# A nanobody against ER membrane protein complex subunit 2

The surface this nanobody covers is a largely helical patch of ER membrane protein complex subunit 2, from the flowering-plant group Pentapetalae. It combines helix faces with short loops, and hydrophobic side chains with polar and charged ones. The target sequence may represent just one domain of the protein.

Target: MAKAQGNVSVAIESLDKYLEIFMADNDAWRELAEIYVSLQMYKPAAFCYEELILSQPMIPLYHLAYADIKESKK

Starting nanobody (VHH, 119 residues): QVQLVESGGGLVQAGGTLKLSCAASGSIADMDSLAWYRQAPGKQRELVASINDVDRTLYADSVKGRFTISKDNAENTLYLRMNSLKPEDTAVYYCKADELINRRLYAYWGQGTQVTVSS

The predicted pose of the binder on its target:
Amino acid sequence: MAKAQGNVSVAIESLDKYLEIFMADNDAWRELAEIYVSLQMYKPAAFCYEELILSQPMIPLYHLAYADIKESKK
Amino acid sequence: QVQLVESGGGLVQAGGTLKLSCAASGSIADMDSLAWYRQAPGKQRELVASINDVDRTLYADSVKGRFTISKDNAENTLYLRMNSLKPEDTAVYYCKADELINRRLYAYWGQGTQVTVSS
């Protein structure tokens, strides 16, 4: 699936710049991970979930998403 | 640092074919994503096609079935074969590579090549 109306590259750049300053914003990390998954960029998506897991290691959904992303690379 | 240079653009009649090339100054084998984007005058840059590090591809709906992305790791070159071109495909086409180094994603962009499709 491609975003026919969206400018996904601008969204990634904006989120990257935002997160350089606001590194603890878990909603932004989650948003970025979802964009990377939609582009089939699984390694960057996995790192977003690693940041989420480091921040909130007791949330099972982040571990499940991380495992699912790792499986998708195969 | 990787530099990308696009070539193969030009003027073509509707229904025609073009093949774009993107030559990289370094290895593309380890890139997490290689992609073609395009930008028509007055419009935002949009994704056309991408190929990831396990060779899975993604196409914009507007080009699916007409365009094919491919790469040659030995030649460090990304390609876009464009068939059945339409005037609405007129745009500057950009090559993009994404590389994850030390937990940071680096994006590299080419300078672009103009594709003009006349009716």

Every structure here is a prediction, and every effect comes from comparing computed interfaces rather than from measurement. Each mutant is made from the running best and judged against it. Numbering is sequential along each chain and follows no antibody scheme. Target residues are labelled as such, and all others belong to the nanobody.

## 1. D98->Q and L100->F

Together, D98->Q and L100->F in CDR3 are predicted to be harmless. They remove a negative charge and add an aromatic ring, but neither the starting design nor this mutant can be placed reliably on the target, so there are no contacts to compare. The starting design remains the running best.

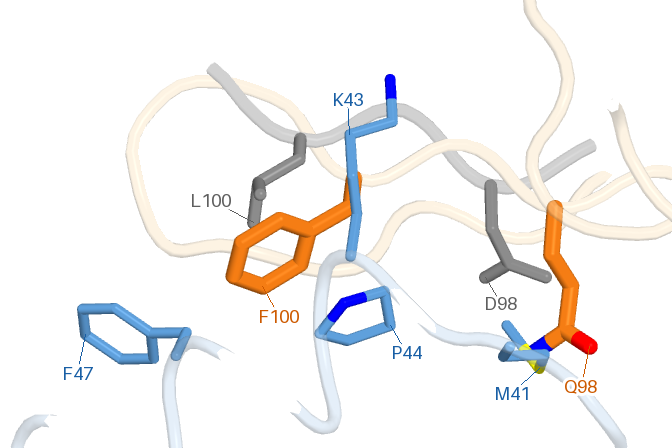
L100->F and D98->Q with target M41, K43, P44 and F47, showing old side chains in gray, new ones in orange and target residues in blue. Here and below, any dashes link polar atoms that lie close in one sampled model; some don't hold up in repeat predictions, and the text doesn't count them.

## 2. D98->G and L105->G

The CDR3 pair D98->G and L105->G is predicted to impair binding. Glycine removes the side chain and loosens the backbone, which may be costly, but without a dependable model of either complex this is conjecture. Neither substitution is kept.

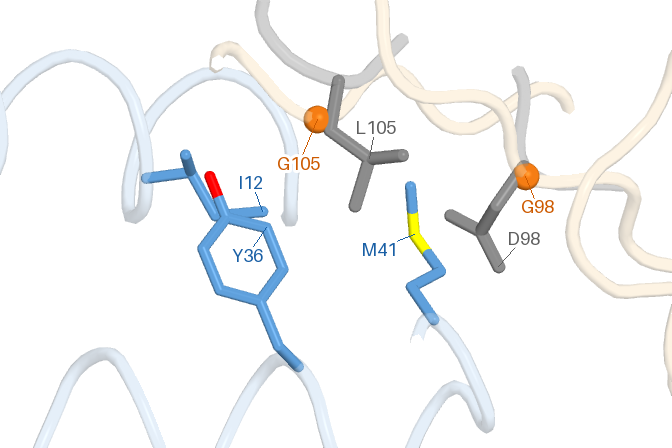
L105->G and D98->G with target I12, Y36 and M41, the old binder overlaid on the new pose.

## 3. A29->S, D98->R, E99->R and L100->F

Combining A29->S in CDR1 with D98->R, E99->R and L100->F in CDR3 is predicted to be harmful. The loop swings sharply toward positive charge, yet its placement stays uncertain and no contact explains the loss. The set is dropped.

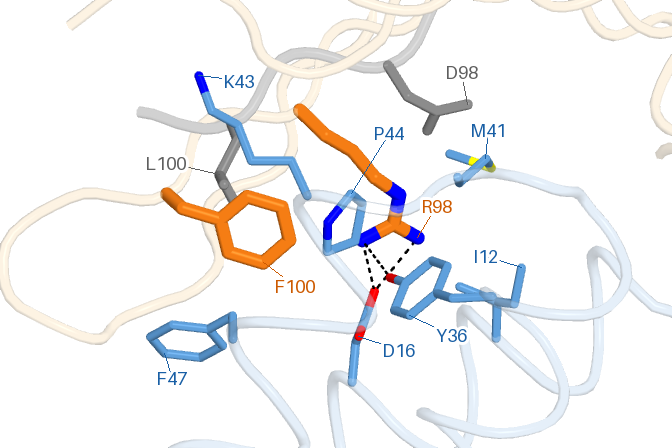
L100->F and D98->R with target I12, D16, Y36, M41, K43, P44 and F47.

## 4. D32->A

D32->A in CDR1 is predicted to leave binding about the same. A methyl group replaces the acidic side chain, and the nanobody still finds no convincing position on the target. The running best keeps D32.

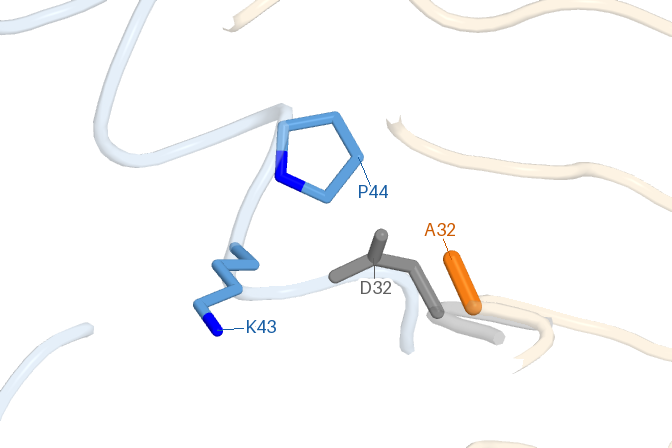
D32->A with target K43 and P44.

## 5. L58->F

In CDR2, L58->F is predicted to impair binding. A branched aliphatic side chain becomes a larger, flat ring, but both complexes are too uncertain to show why that matters. Leucine stays.

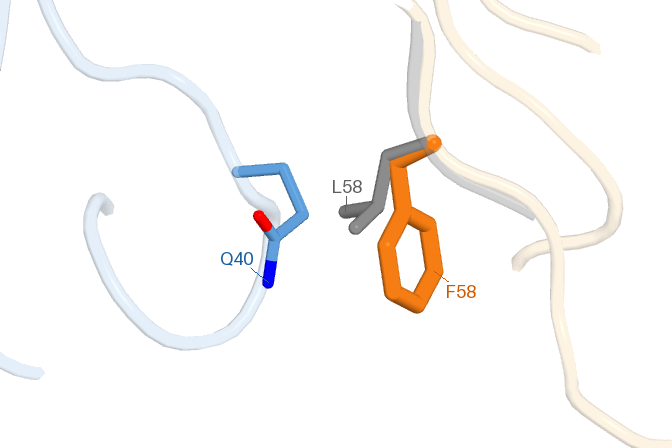
L58->F with target Q40, the old binder overlaid on the new pose.

## 6. R56->Q and T57->N

The neighboring CDR2 substitutions R56->Q and T57->N are predicted to improve binding. A credible pose now emerges, in which Q56 hydrogen-bonds to the backbone of target S72 and N57 grazes target Q40.

Target S72 is followed by lysines, so a neutral amide may sit there more comfortably than a positive arginine. The substitutions arrive together, however, and neither can take the credit alone. This mutant becomes the running best.

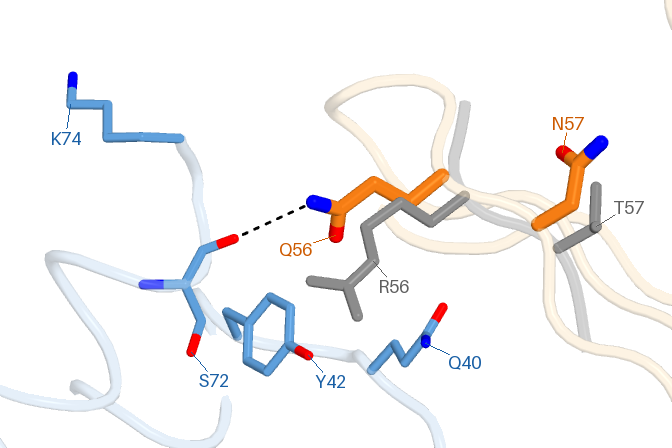
R56->Q and T57->N with target Q40, Y42, S72 and K74.

## 7. L58->Y

L58->Y is predicted to be harmful. In the running best, this CDR2 leucine rests against target L39 and Q40, whereas with tyrosine the pose becomes unreliable. Since phenylalanine also fares worse, the site may be poorly shaped for an aromatic ring. L58 is retained.

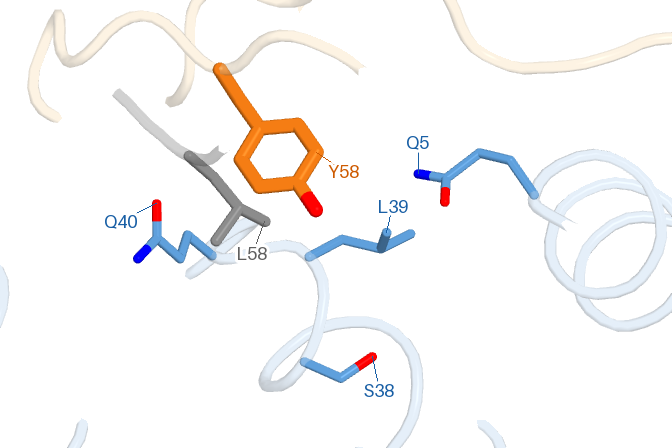
L58->Y with target Q5, S38, L39 and Q40.

## 8. V54->I

Lengthening a CDR2 side chain with V54->I is predicted to be harmless. Valine only brushes target K73, while isoleucine lies against it. Lysine has a hydrocarbon stem that can support such packing, but its flexibility may make the contact worth little. The substitution is not carried forward.

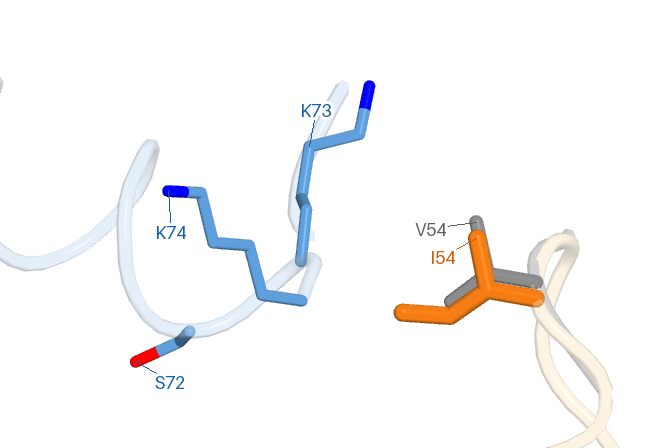
V54->I with target S72, K73 and K74.

## 9. D32->G

With D32->G in CDR1, binding is predicted to be impaired. Aspartate makes only glancing contact with target K43 and P44, yet the glycine mutant has no dependable pose. Alanine is tolerated in mutant 4, albeit on a different background, so added backbone freedom is a likelier cause than lost charge. D32 stays.

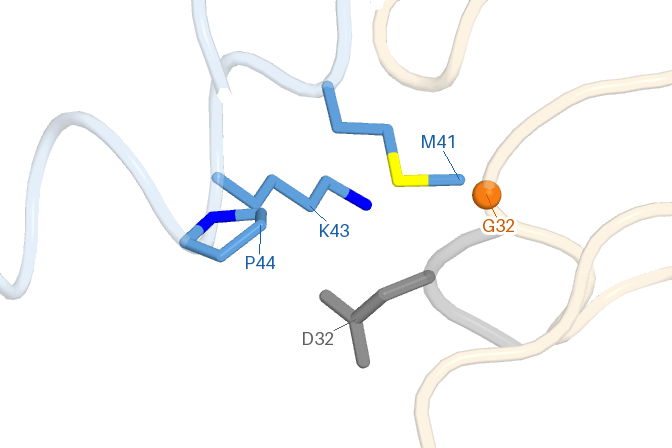
D32->G with target M41, K43 and P44.

## 10. N52->T, Q56->R, L58->F and R104->P

N52->T, Q56->R and L58->F in CDR2, joined by R104->P in CDR3, are predicted to be very harmful. In the running best, N52 and Q56 hydrogen-bond to the backbone of target Q40 and S72, respectively. L58 lies against target L39 and Q40, and R104 forms a salt bridge with target E20.

The mutant alters all of these side chains and can no longer be positioned with confidence. L58->F is already unfavorable alone in mutant 5, but the damage here cannot be apportioned. The set is discarded.

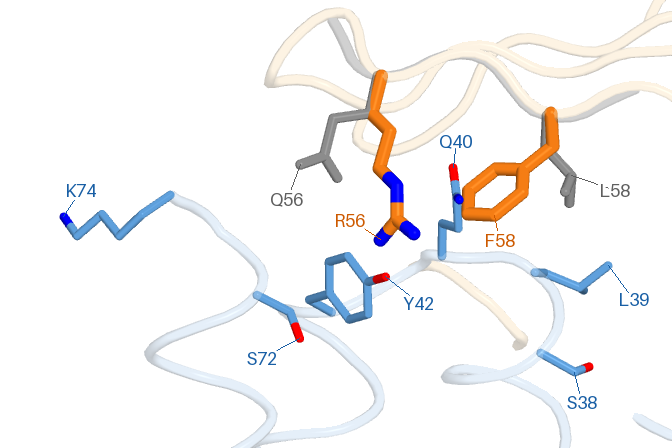
L58->F and Q56->R with target S38, L39, Q40, Y42, S72 and K74, the mutant overlaid on the earlier design's pose.

## 11. S33->V, Q56->R, D98->L and R104->P

A mutant carrying S33->V in CDR1, Q56->R in CDR2, and D98->L and R104->P in CDR3 is predicted to impair binding severely. Beforehand, S33 and D98 both sit against target M41, while Q56 and R104 make the polar contacts just described. Afterward, no reliable pose remains.

Q56->R and R104->P are shared with mutant 10, which makes them suspects. Arginine restores a positive charge near the target's lysines, and proline removes a charge partner while constraining the loop. Neither is tested alone, and the running best is unchanged.

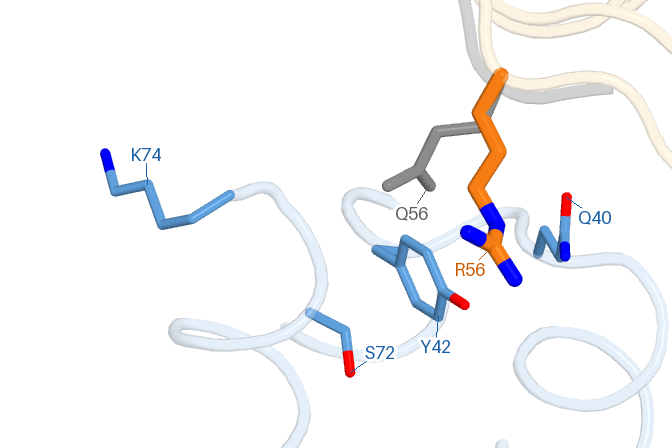
Q56->R with target Q40, Y42, S72 and K74, the mutant overlaid on the earlier design's pose.

## 12. L58->E

Placing an acid in CDR2 through L58->E is predicted to be harmful. Leucine's contact with target L39 and Q40 gives way to an uncertain pose. Taken with the phenylalanine and tyrosine results, this suggests that the site prefers a moderately sized aliphatic group to either a ring or a charge. Leucine stays.

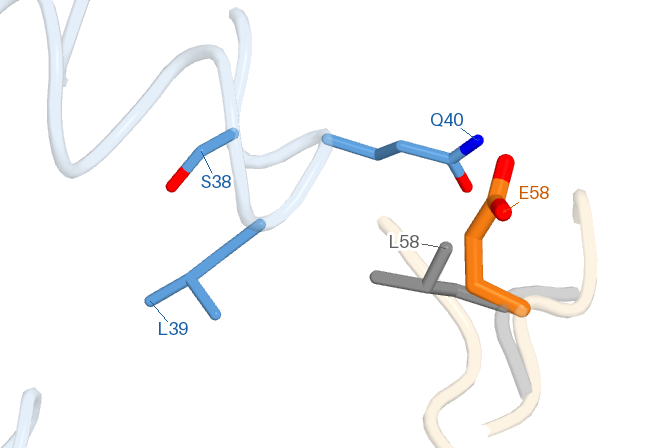
L58->E with target S38, L39 and Q40, the mutant overlaid on the earlier design's pose.

## 13. L100->W

L100->W in CDR3 is predicted to be helpful. Leucine lies against target K43 and F47, and tryptophan keeps those partners while also reaching target P44. Its broad indole ring plausibly suits a surface made of a lysine stem, a proline ring and a phenyl group.

The gain comes even though R103 loses its salt bridge with target E50. Phenylalanine brings no gain in mutants 1 and 3, but those carry other substitutions and lack a settled pose. W100 joins the running best.

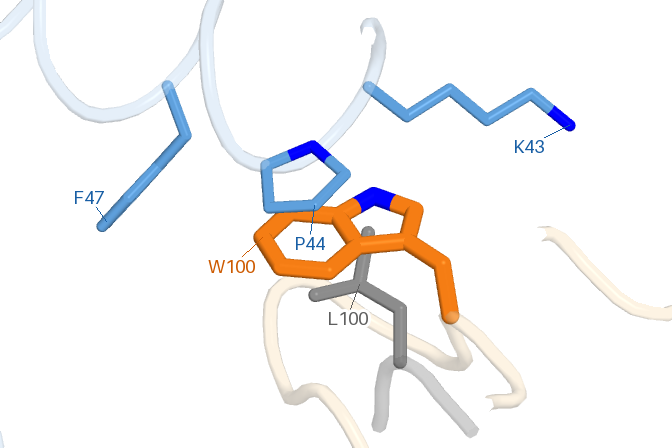
L100->W with target K43, P44 and F47.

## 14. S33->F, K96->H, D98->Y and R103->H

S33->F in CDR1, together with K96->H, D98->Y and R103->H in CDR3, is predicted to improve binding. S33 and D98 each touch target M41. Their replacements keep that contact and extend it, F33 to target L39 and Y98 to target I12. H103 rests on target F47 as arginine did, while H96 has no persistent contact in place of lysine's faint one with target S9.

Elsewhere, Q44 leaves target N7 and L105 leaves target P44. Covering the methionine and its hydrophobic neighbors with aromatic rings is a reasonable explanation for the gain, although no substitution is isolated. All four enter the running best.

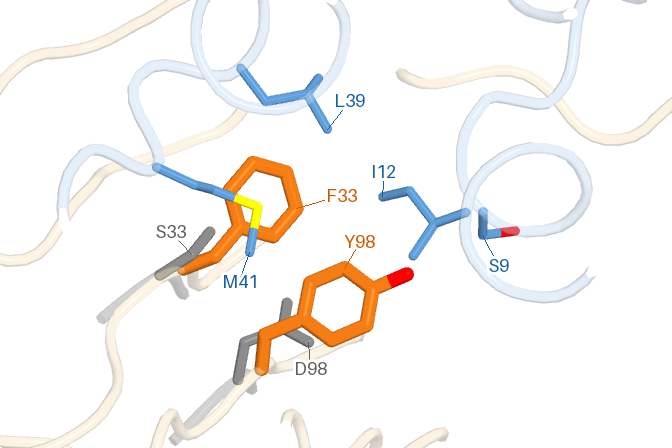
D98->Y and S33->F with target S9, I12, L39 and M41.

## 15. A29->S

On its own, A29->S in CDR1 is predicted to be harmless. Neither alanine nor serine makes lasting contact with the target, so the added hydroxyl appears to have nothing to engage. The running best keeps alanine.

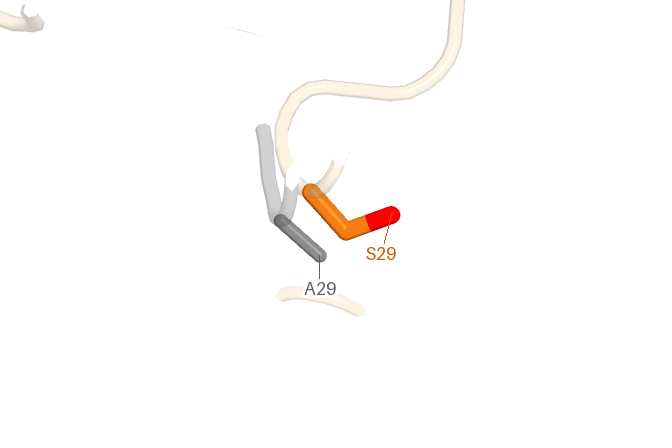
A29->S, with no target residue near enough to be drawn.

## 16. D53->Q

The CDR2 substitution D53->Q is predicted to have little effect on binding. Aspartate's salt bridge with target K43 becomes a hydrogen bond from glutamine. D32, which by now also pairs with that lysine, loses its salt bridge as well. Charge pairing with target K43 therefore seems dispensable, perhaps because water competes for these groups. D53 remains.

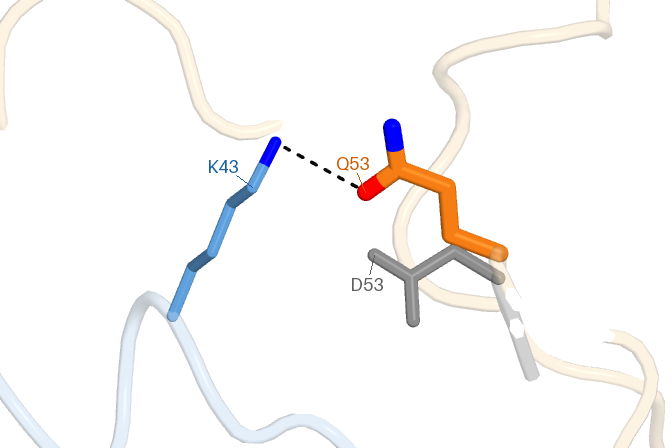
D53->Q with target K43.

## 17. F33->V and W100->L

Pairing F33->V in CDR1 with W100->L in CDR3 is predicted to impair binding greatly. The nanobody adopts a different pose. Position 33 moves from target L39 and M41 to target Q40, and position 100 moves from target K43, P44 and F47 to target Y36 and M41.

Both replacements are hydrophobic, so size and shape probably matter beyond greasiness alone. Mutant 13 independently favors tryptophan over leucine, but the share due to valine is unknown. Both aromatic residues are kept.

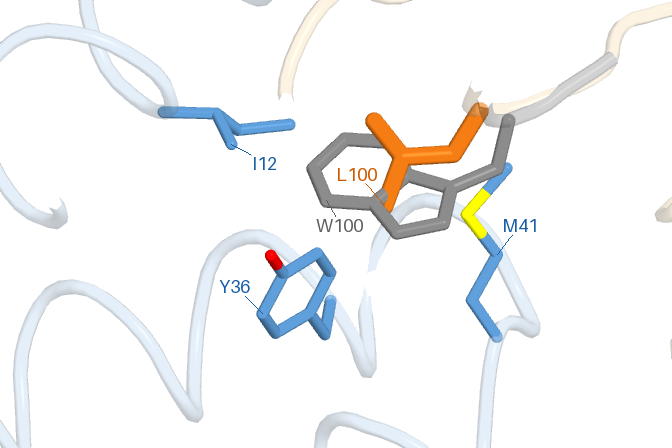
W100->L with target I12, Y36 and M41, the old binder overlaid on the new pose.

## 18. D32->I

In CDR1, D32->I is predicted to be helpful. Aspartate's salt bridge with target K43 is exchanged for isoleucine packing against target P44. The series at this position suggests that nonpolar bulk is worth more than charge: glycine is worse than aspartate, alanine about equal and isoleucine better, though each is tested on a different background. This mutant becomes the running best.

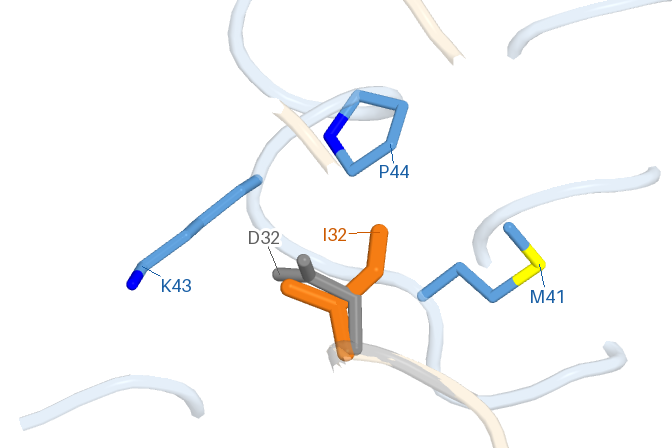
D32->I with target M41, K43 and P44.

## 19. L105->S

L105->S in CDR3 is predicted to be harmful. Leucine nestles against target Y36 and M41, whereas serine offers a hydrogen bond to target Y36. Framework Y37 also loses contact with target S9.

Other contacts appear: I32 reaches target M41, Q56 hydrogen-bonds to the backbone of target S72, and R104 forms a salt bridge with target E20. These apparently fail to repay the lost hydrophobic packing, a reading consistent with the poorer result for mutant 2, which includes L105->G. Leucine is retained.

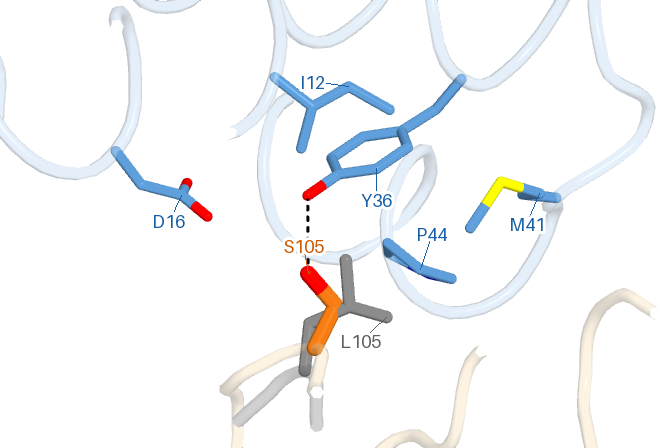
L105->S with target I12, D16, Y36, M41 and P44.

## The resulting design

The best design overall is mutant 18, which carries D32->I, S33->F, R56->Q, T57->N, K96->H, D98->Y, L100->W and R103->H. It is predicted to bind far better than the starting nanobody, although its modelled interface is only moderately confident.

Final nanobody: QVQLVESGGGLVQAGGTLKLSCAASGSIADMIFLAWYRQAPGKQRELVASINDVDQNLYADSVKGRFTISKDNAENTLYLRMNSLKPEDTAVYYCHAYEWINHRLYAYWGQGTQVTVSS

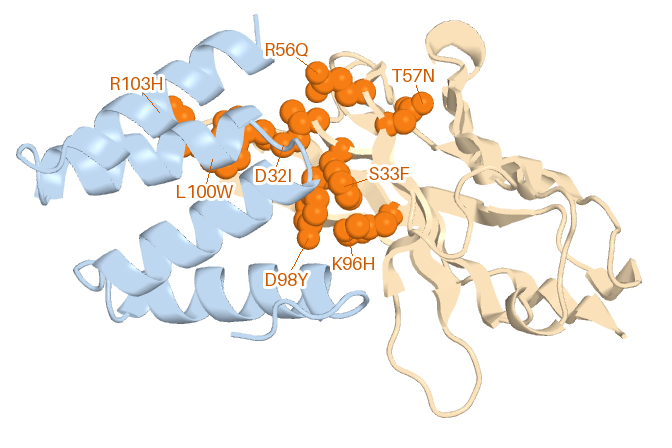
The whole final complex, with the target in pale blue, the nanobody in pale orange and side chains that differ from the start as orange spheres.

## What this target wants from a binder

The predictions favor broad hydrophobic coverage of two adjoining areas. Around target M41, aromatic F33 and Y98 reach target L39 and I12, respectively, while L105 covers the methionine and target Y36. The evidence for F33 and Y98 comes only from combined substitutions. Across target K43, P44 and F47, the preference is for a large tryptophan at position 100, flanked by aliphatic I32 on the proline and H103 on the phenylalanine.

Beside these areas, position 58 favors leucine against target L39 and Q40. N52 supplies a hydrogen bond to the backbone of target Q40, and framework Y37 and W109 rest on target S9, though none of these three is varied alone. Q56 and N57 are favored as a pair, even though neither is among the final design's main contacts. D53 pairs with target K43, but a neutral amide does about as well.

The predictions argue against rings or an acid at position 58, glycine at 32, serine at 105, shrinking positions 33 and 100 together, and combinations containing R56 and P104. On this surface, they generally favor well-fitted nonpolar packing over extra salt bridges or hydrogen bonds.